# Designing a minibinder against S23 ribosomal protein

A tryptophan juts from a helix of the bacterial S23 ribosomal protein, with a second tryptophan and a pair of tyrosines along the same face. This aromatic strip is the site addressed by a helical minibinder of 93 residues.

Target sequence: MSMQFEELEVRKLAREITNKFAKIFYSPKFRNYSFQDQIMRACISVGNNIAEWRERSSNKEFVKFLYYSKWSIWEVRNMVYYALDFAYIDEKTYTELIHECRNLSVKISNFIKALK

Starting binder: MSDRDDKLYDILDEVFDKYHPGMDSAEDIVEKFRERYDELDDEEKAALRELVEELVDAKEAEREEAGDDEFAVNNRLAVNRFGKLLKEFLKKN

Backbone model:
Amino acid sequence: MSMQFEELEVRKLAREITNKFAKIFYSPKFRNYSFQDQIMRACISVGNNIAEWRERSSNKEFVKFLYYSKWSIWEVRNMVYYALDFAYIDEKTYTELIHECRNLSVKISNFIKALK
Amino acid sequence: MSDRDDKLYDILDEVFDKYHPGMDSAEDIVEKFRERYDELDDEEKAALRELVEELVDAKEAEREEAGDDEFAVNNRLAVNRFGKLLKEFLKKN
């Protein structure tokens, strides 16, 4: 089974999500720089952990990094809730970001199962 | 990958994908993990403990490397409190 296709798909989605977060939180009008730094680091960590598999020779090691990515998605979802609670985003944006994060997590889970 | 590995990953998927920020407490999530963990045999428990401890330790190291203090949002996340409670659970079990 080729891991390269599935890896590229989840990396592309992670990048697309990170770009969407950047448009919101790197906006010149956004001023909570500590929150900005933390949420953007968590977003970038998702993609970085997926990319770590390229340094690995075994599926077991790769699966560990995919779970690191899923944990980072949890952190992002948690911060998206705080962004709503702090009124940095509206409920429509909250719903969209949560949906995209959950979709990526599901695709990573499917990728993990395909590594059999 | 063995059927045992599938079972362990399914438990982690269930816990992580069903978590609802703002509705679930870290304690609720640890309880869901505990219920599934108690159904495992000793070899399965050891394997899941190793995987979870590695995940939690990696995430704690990531936060320490970033220099986050107690007021940082990352330190207030329910998911990070879950990691602390899970390590405490695994020390006792």
């Amino acid at each position: 089974m080729s891991m390269q296709f599935e890896e590229l798909e989840v990396r592309k989605l992670a990048r697309e999500i990170t770009n969407k977060f950047a448009k919101i939180f790197y906006s010149p009008k956004f001023r909570n720089y500590s929150f900005q730094d933390q949420i953007m680091r968590a977003c970038i960590s998702v993609g970085n952990n997926i990319a770590e598999w390229r340094e690995r020779s075994s599926n077991k090691e790769f699966v560990k990094f995919l779970y690191y990515s899923k944990w980072s998605i949890w952190e992002v979802r948690n911060m998206v809730y705080y962004a709503l609670d702090f009124a940095y985003i509206d409920e429509k944006t909250y719903t969209e970001l949560i949906h995209e994060c959950r979709n990526l997590s599901v695709k990573i889970s499917n990728f993990i199962k395909a590594l059999k | 990958m063995s059927d045992r590995d599938d079972k362990l990953y399914d438990i982690l998927d269930e816990v992580f994908d069903k978590y609802h920020p703002g509705m679930d407490s870290a304690e609720d999530i640890v309880e869901k993990f505990r219920e599934r963990y108690d159904e495992l045999d000793d070899e399965e428990k050891a394997a899941l403990r190793e995987l979870v401890e590695e995940l939690v330790d990696a995430k704690e190291a990531e936060r320490e490397e970033a220099g986050d203090d107690e007021f940082a949002v990352n330190n207030r996340l329910a998911v990070n409190r879950f990691g602390k409670l899970l390590k405490e659970f695994l020390k006792k079990n």

All structures and binding changes here are computed predictions, and none has been observed experimentally. Each variant is built on and compared with the template, the best design up to that point.

## Helices 1 and 3 and a neighbouring loop

How does D13S affect binding to the target? Unfavourably: predicted binding suffers. In binder helix 1, Asp13 hydrogen-bonds to target Tyr67 and Ser109 and forms a salt bridge with Lys70. Serine retains only the bond to Ser109, probably because it is too short and uncharged to serve the other partners.

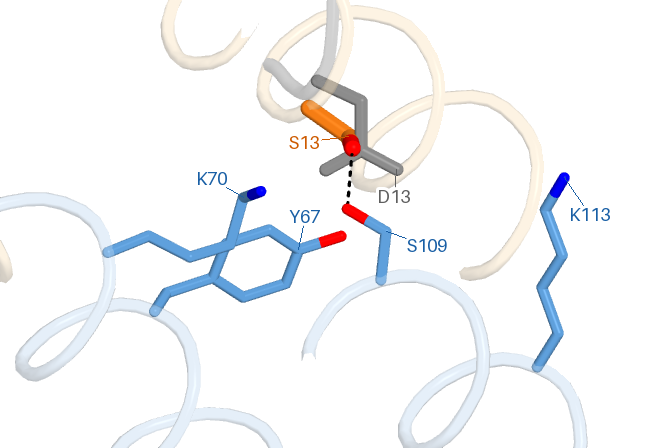
D13S beside target Tyr67, Lys70 and Ser109, with the old side chain gray, the new one orange and target residues blue. Here and below, any dashes link polar atoms that lie close in one sampled model; the discussion ignores those that don't recur across predictions.

Is binding impaired or enhanced by L55F? It is predicted to be impaired. Leucine and phenylalanine both rest against target Tyr67 and Tyr68 from helix 3, so the ring finds no new partner. Farther away, binder Asn74 loses target Gln38 while other contacts form, hinting that the added bulk disturbs the fit.

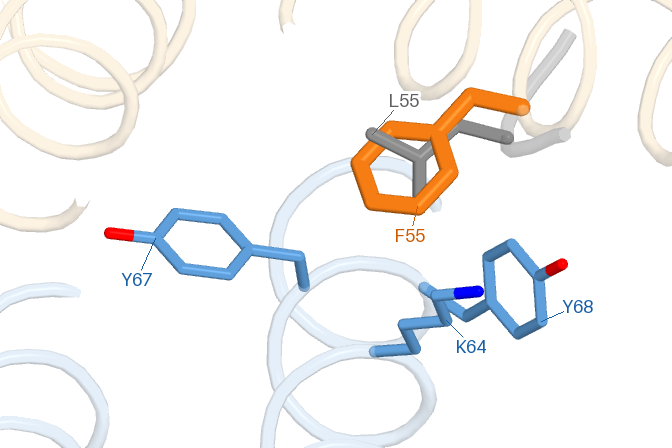
L55F with target Lys64, Tyr67 and Tyr68.

Is D68R positive, negative or null for affinity? Positive, according to the prediction, and it enters the template. The local contacts do not explain this: the loop aspartate forms a salt bridge with target Arg41, whereas arginine has no lasting partner. The gain may lie elsewhere, as binder Tyr9 now reaches target Ile112 and Lys116, and binder Phe16 meets target Lys70.

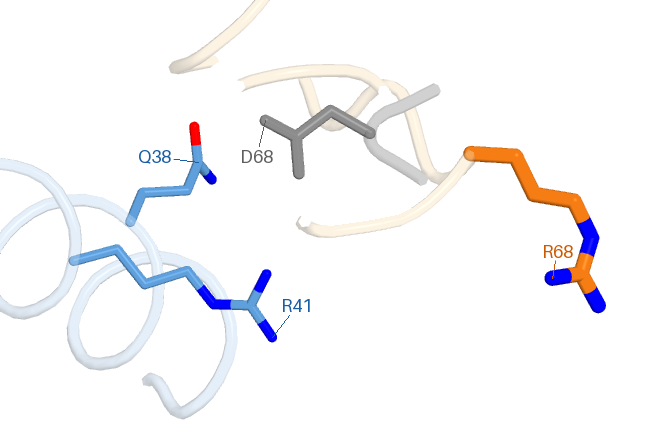
D68R near target Gln38 and Arg41.

## The aromatic strip and its polar border

Is L12Y/F16M/K59L/A78K a good or bad idea for binding? A very bad one: predicted binding drops sharply. In the template, binder Leu12 covers target Tyr67, and binder Phe16 lies across Tyr67, Lys70, Trp71 and Trp74. Binder Lys59 hydrogen-bonds to target Tyr68 and Ser72, and binder Ala78 makes a backbone bond with target Asn78. The variant cannot be placed reliably on the target, and no single substitution can be blamed.

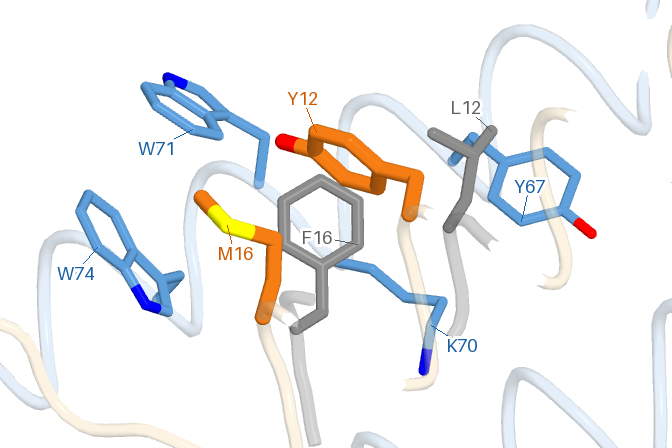
F16M and L12Y with target Tyr67, Lys70, Trp71 and Trp74.

After D17Y/G22V, does the binder hold the target more or less avidly? Far less avidly, the model suggests. Binder Asp17 gives up its salt bridge with target Lys70 and hydrogen bond to Ser105, and tyrosine instead leans on Arg102, Ser105 and Val106. In the following loop, binder Val22 fills out against target Asn78, Tyr81 and Tyr82, where glycine made little contact. The added packing apparently fails to offset the lost polar bonds or the loss of glycine's flexibility.

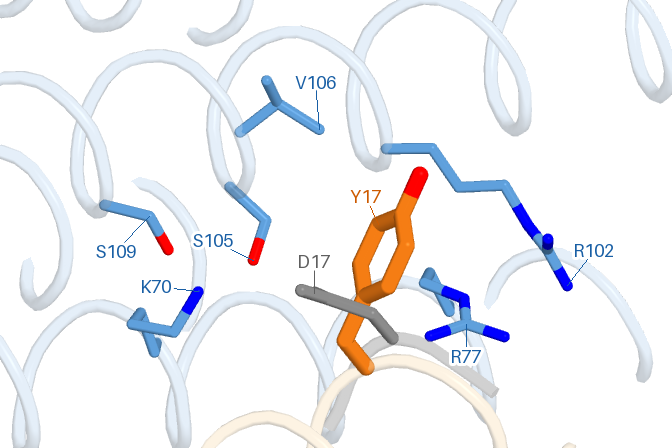
D17Y among target Lys70, Arg77, Arg102, Ser105 and Val106.

Would D6Q/A66M count as affinity-maturing? No, predicted affinity stays about flat. In helix 1, Gln6 trades the aspartate's salt bridge with target Lys116 for packing against Lys113. In helix 3, Met66 lies against target Arg41 in place of alanine's backbone hydrogen bond. These peripheral exchanges may be minor or may cancel.

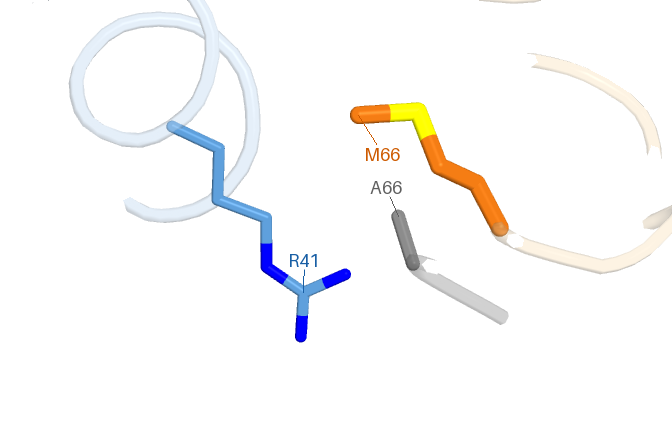
A66M next to target Arg41.

What is the effect of D17S on binding? Very unfavourable: computed binding falls steeply. Serine merely grazes target Arg77, and the aspartate's links to Lys70 and Ser105 vanish. Binder Asp13 also loses its hydrogen bond to target Tyr67. This lone substitution suggests that the carboxylate at position 17 steadies helix 1, which would also fit the tyrosine variant.

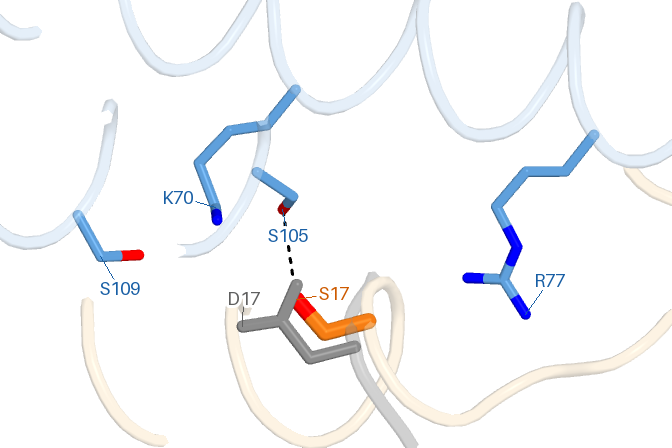
D17S with target Lys70, Arg77, Ser105 and Ser109.

Does L77M/F82Y impair or enhance binding? It is predicted to impair it severely. Binder Leu77, in a loop, nestles against target Asn78, Met79 and Tyr82, while methionine settles nowhere. In helix 5, binder Phe82 touches both target Trp71 and Trp74, but tyrosine keeps only Trp74. A hydroxyl may be unwelcome in this nonpolar spot, though the substitutions are not tested separately.

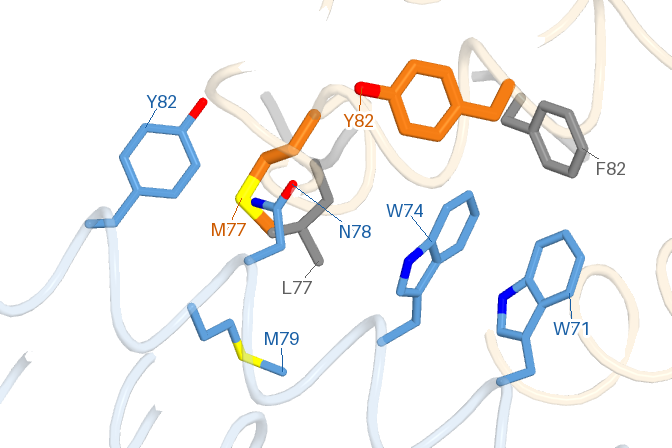
L77M and F82Y with target Trp71, Trp74, Asn78, Met79 and Tyr82.

How does Y9R/P21E/V56F/A58W rate for affinity? Strongly negative, in the prediction. The template's Tyr9 spans target Val63, Tyr67, Ile112 and Lys116, and its Pro21 sits on target Trp74, Arg77 and Asn78. Binder Val56 and Ala58 fit against target Trp71 and Tyr68, respectively. Introducing charges and large rings at these close-fitting positions leaves no dependable bound structure, so the individual effects are unknown.

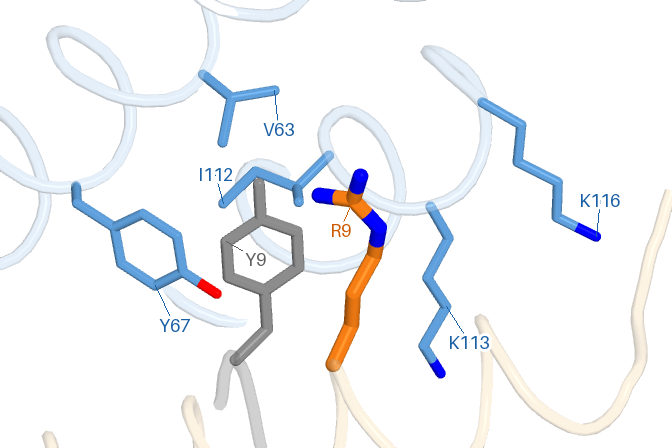
Y9R with target Val63, Tyr67, Ile112, Lys113 and Lys116.

## Around target Asn78 and the tryptophans

Good idea or bad idea for binding: M23E/A78E? A good one, as modelled affinity rises, and both substitutions join the template. In its loop, binder Glu23 preserves methionine's packing on target Tyr81 and adds a hydrogen bond to Tyr94. Binder Glu78 keeps alanine's backbone bond to target Asn78. The new hydrogen bond is a plausible contributor, although it is not isolated. The gain comes even though binder Asp13 loses its salt bridge with target Lys70.

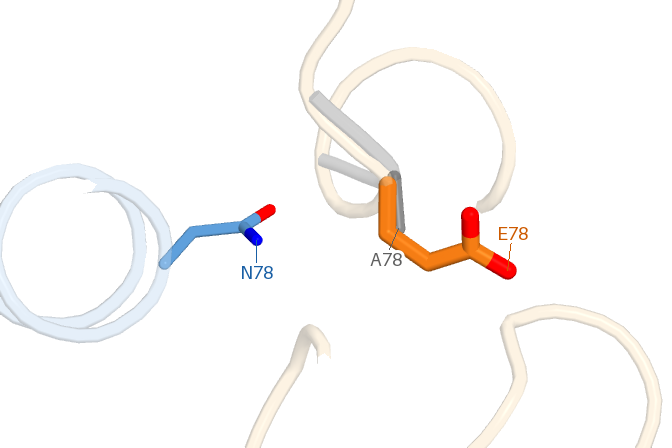
A78E beside target Asn78.

Does the binder bind more or less avidly with N74E/L77D? Apparently neither, since predicted binding is about unchanged. In helix 4, glutamate drops binder Asn74's contacts with target Gln38. Binder Asp77 only brushes target Asn78, abandoning leucine's packing on Glu75, Met79 and Tyr82. Binder Arg76 now rests on that tyrosine and may compensate, so the leucine looks dispensable.

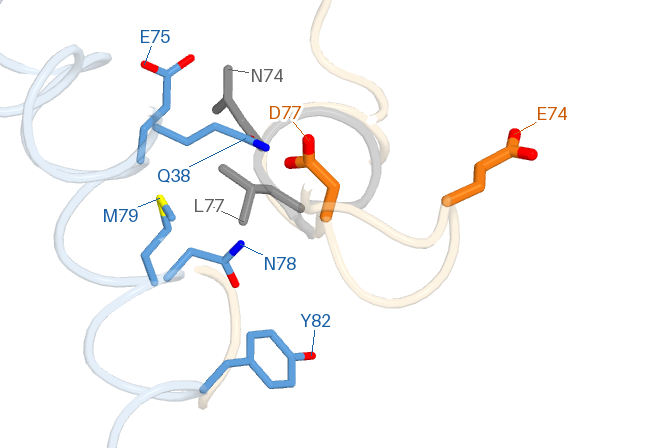
L77D and N74E with target Gln38, Glu75, Asn78, Met79 and Tyr82.

Would D6L/H20S/R49K/L77D be considered affinity-maturing? Yes, predicted affinity improves, and this variant becomes the template. Binder Leu6 still lies on target Lys116, without the salt bridge. Binder Ser20 relinquishes histidine's hydrogen bond to target Tyr94 and most of its contact with Arg77 and Ile98. Binder position 49 stays clear of the target, and Asp77 again sheds leucine's packing.

These losses do not explain the gain, but neighbouring residues may settle better. Binder Asp13 regains target Lys70, binder Pro21 forms a backbone bond with target Asn78, and binder Arg76 meets target Tyr82. No substitution can take the credit alone.

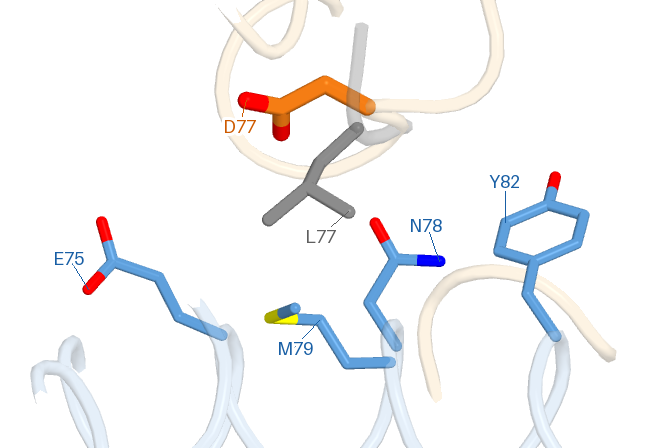
L77D with target Glu75, Asn78, Met79 and Tyr82.

How is binding affected by V15P/E62Y? Unfavourably: the model has it weakening. Proline removes binder Val15's contact with target Trp74 and may distort helix 1. In helix 3, Glu62 hydrogen-bonds to target Ser45 but sits near the like-charged Glu75. Tyrosine instead bonds to Glu75 and packs against target Tyr68, Trp71 and Ser72. Attractive as that looks, the binder shifts, and its Tyr9 leaves target Val63 and Tyr67.

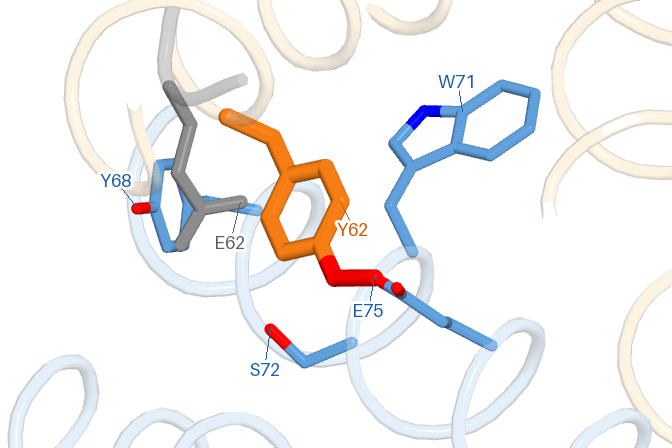
E62Y with target Tyr68, Trp71, Ser72 and Glu75, the old binder overlaid on the new pose.

Is binding impaired or enhanced by Y19P/S20F/D77N/E78A? It is greatly impaired, by the model's estimate. Proline loses the backbone hydrogen bonds from binder Tyr19 to target Trp74 and Arg77, although binder Phe20 gains packing on target Trp74 and Asn78. Binder Asn77 and Ala78 make no persistent contact, where their predecessors touched target Asn78. A reshaped loop around position 19 is one possible cause among several.

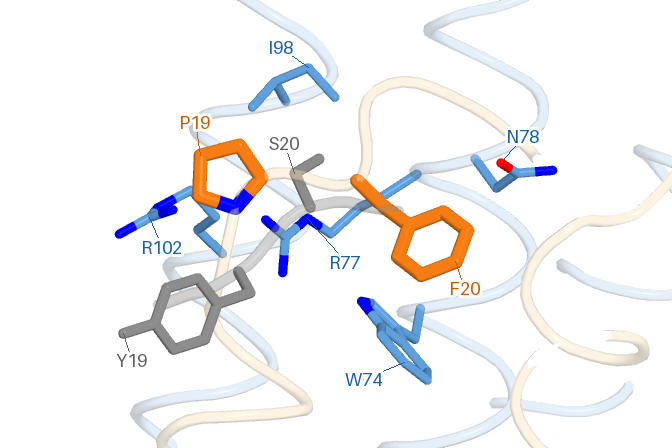
S20F and Y19P with target Trp74, Arg77, Asn78, Ile98 and Arg102.

## Helix 2, its preceding loop and the flanking helices

Is R34K positive, negative or null for affinity? Most likely null, as predicted. Neither side chain at this helix 2 position engages the target, and the positive charge is conserved. A salt bridge appearing between binder Asp5 and target Lys60 brings no evident benefit.

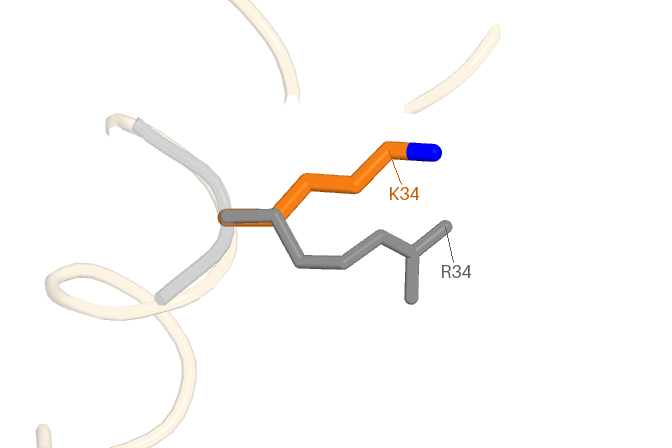
R34K, with no target residue close enough to be drawn.

Is Y19H a good or bad idea for binding? Neither, really: computed binding holds steady. Histidine preserves the backbone hydrogen bonds to target Trp74 and Arg77, and binder Ser20 picks up a bond to Arg77. The loop's backbone path seems to matter more than which ring it carries.

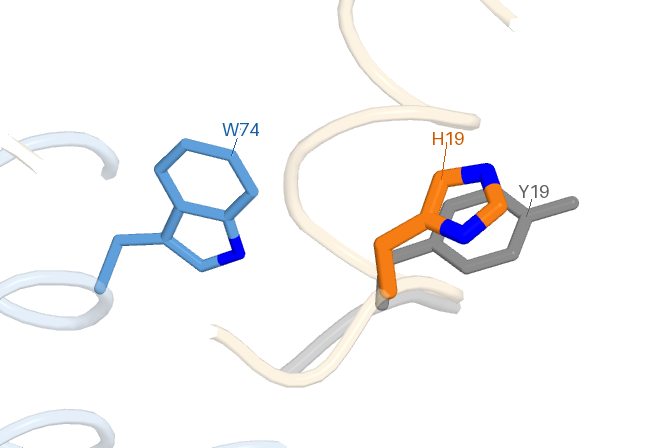
Y19H beside target Trp74.

After D5F/K59M, is the target bound more or less avidly? Less avidly, the prediction indicates. Binder Asp5 only skims target Lys60, and phenylalanine finds no partner. Binder Met59 packs on target Tyr68 and Trp71 as lysine does, but cannot reproduce its hydrogen bonds to Ser72 and the Tyr68 backbone. The missing amine may be responsible, though it is not tested alone, and binder Asp13 also loses target Lys70.

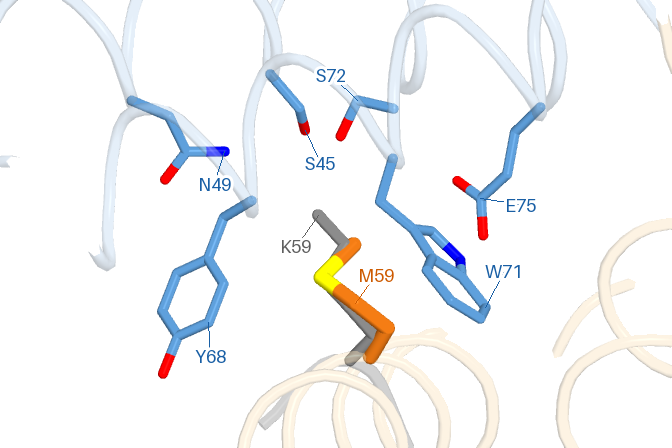
K59M with target Tyr68, Trp71, Ser72 and Glu75.

Would Y9G/P21M count as affinity-maturing? No, it erodes predicted affinity heavily. Glycine strips away the binder ring that covers target Val63, Tyr67 and Ile112, and binder Asp13 loses its hold on Tyr67 too. Binder Met21 keeps proline's contact with target Trp74 but not with Asn78. Lost packing and a more flexible backbone could matter at either position.

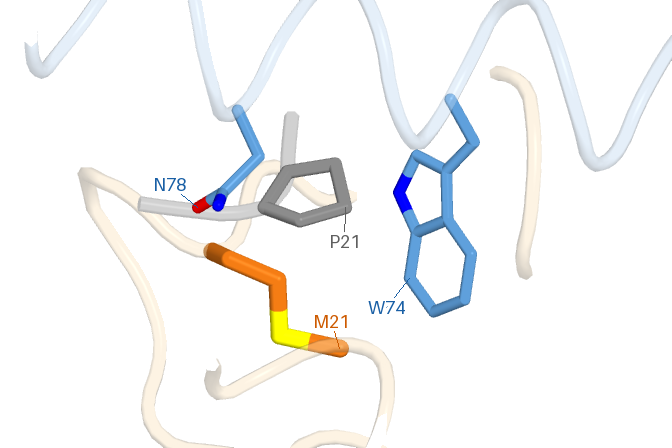
P21M with target Trp74 and Asn78.

## What the target wants from a binder

The best design carries D6L/H20S/M23E/R49K/D68R/L77D/A78E. It is predicted to bind far better than the starting design, with a confidently modelled interface.

Final binder: MSDRDLKLYDILDEVFDKYSPGEDSAEDIVEKFRERYDELDDEEKAALKELVEELVDAKEAEREEAGRDEFAVNNRDEVNRFGKLLKEFLKKN

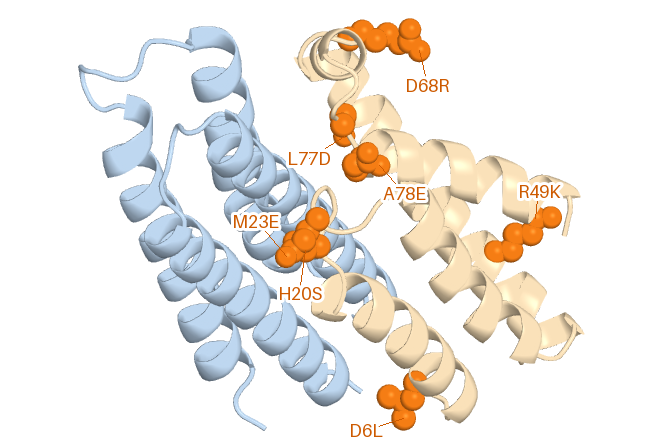
The final complex, with the target pale blue, the binder pale orange and side chains that differ from the start as orange spheres.

The predictions favor close nonpolar cover for target Tyr67, Tyr68, Trp71 and Trp74. The binder supplies aromatic rings at 9, 16 and 82, aliphatic side chains at 12, 15, 55, 56 and 79, and proline at 21. Apart from Leu55, support for these comes from contacts and combined substitutions.

The clearest polar preference is for aspartate at binder positions 17 and 13, facing target Lys70, Ser105 and Ser109. Lysine at binder position 59 appears to suit target Tyr68 and Ser72, and glutamate at 23 can reach target Tyr94. Binder position 19 accepts either tyrosine or histidine.

The rim is more permissive: predicted binding improves without the salt bridges to target Arg41 and Lys116, or binder Leu77's packing. The predictions argue against removing the paired aspartates or enlarging binder Leu55 and, more tentatively, against placing proline at binder position 15 or 19 or stripping the rings that cover the aromatic strip.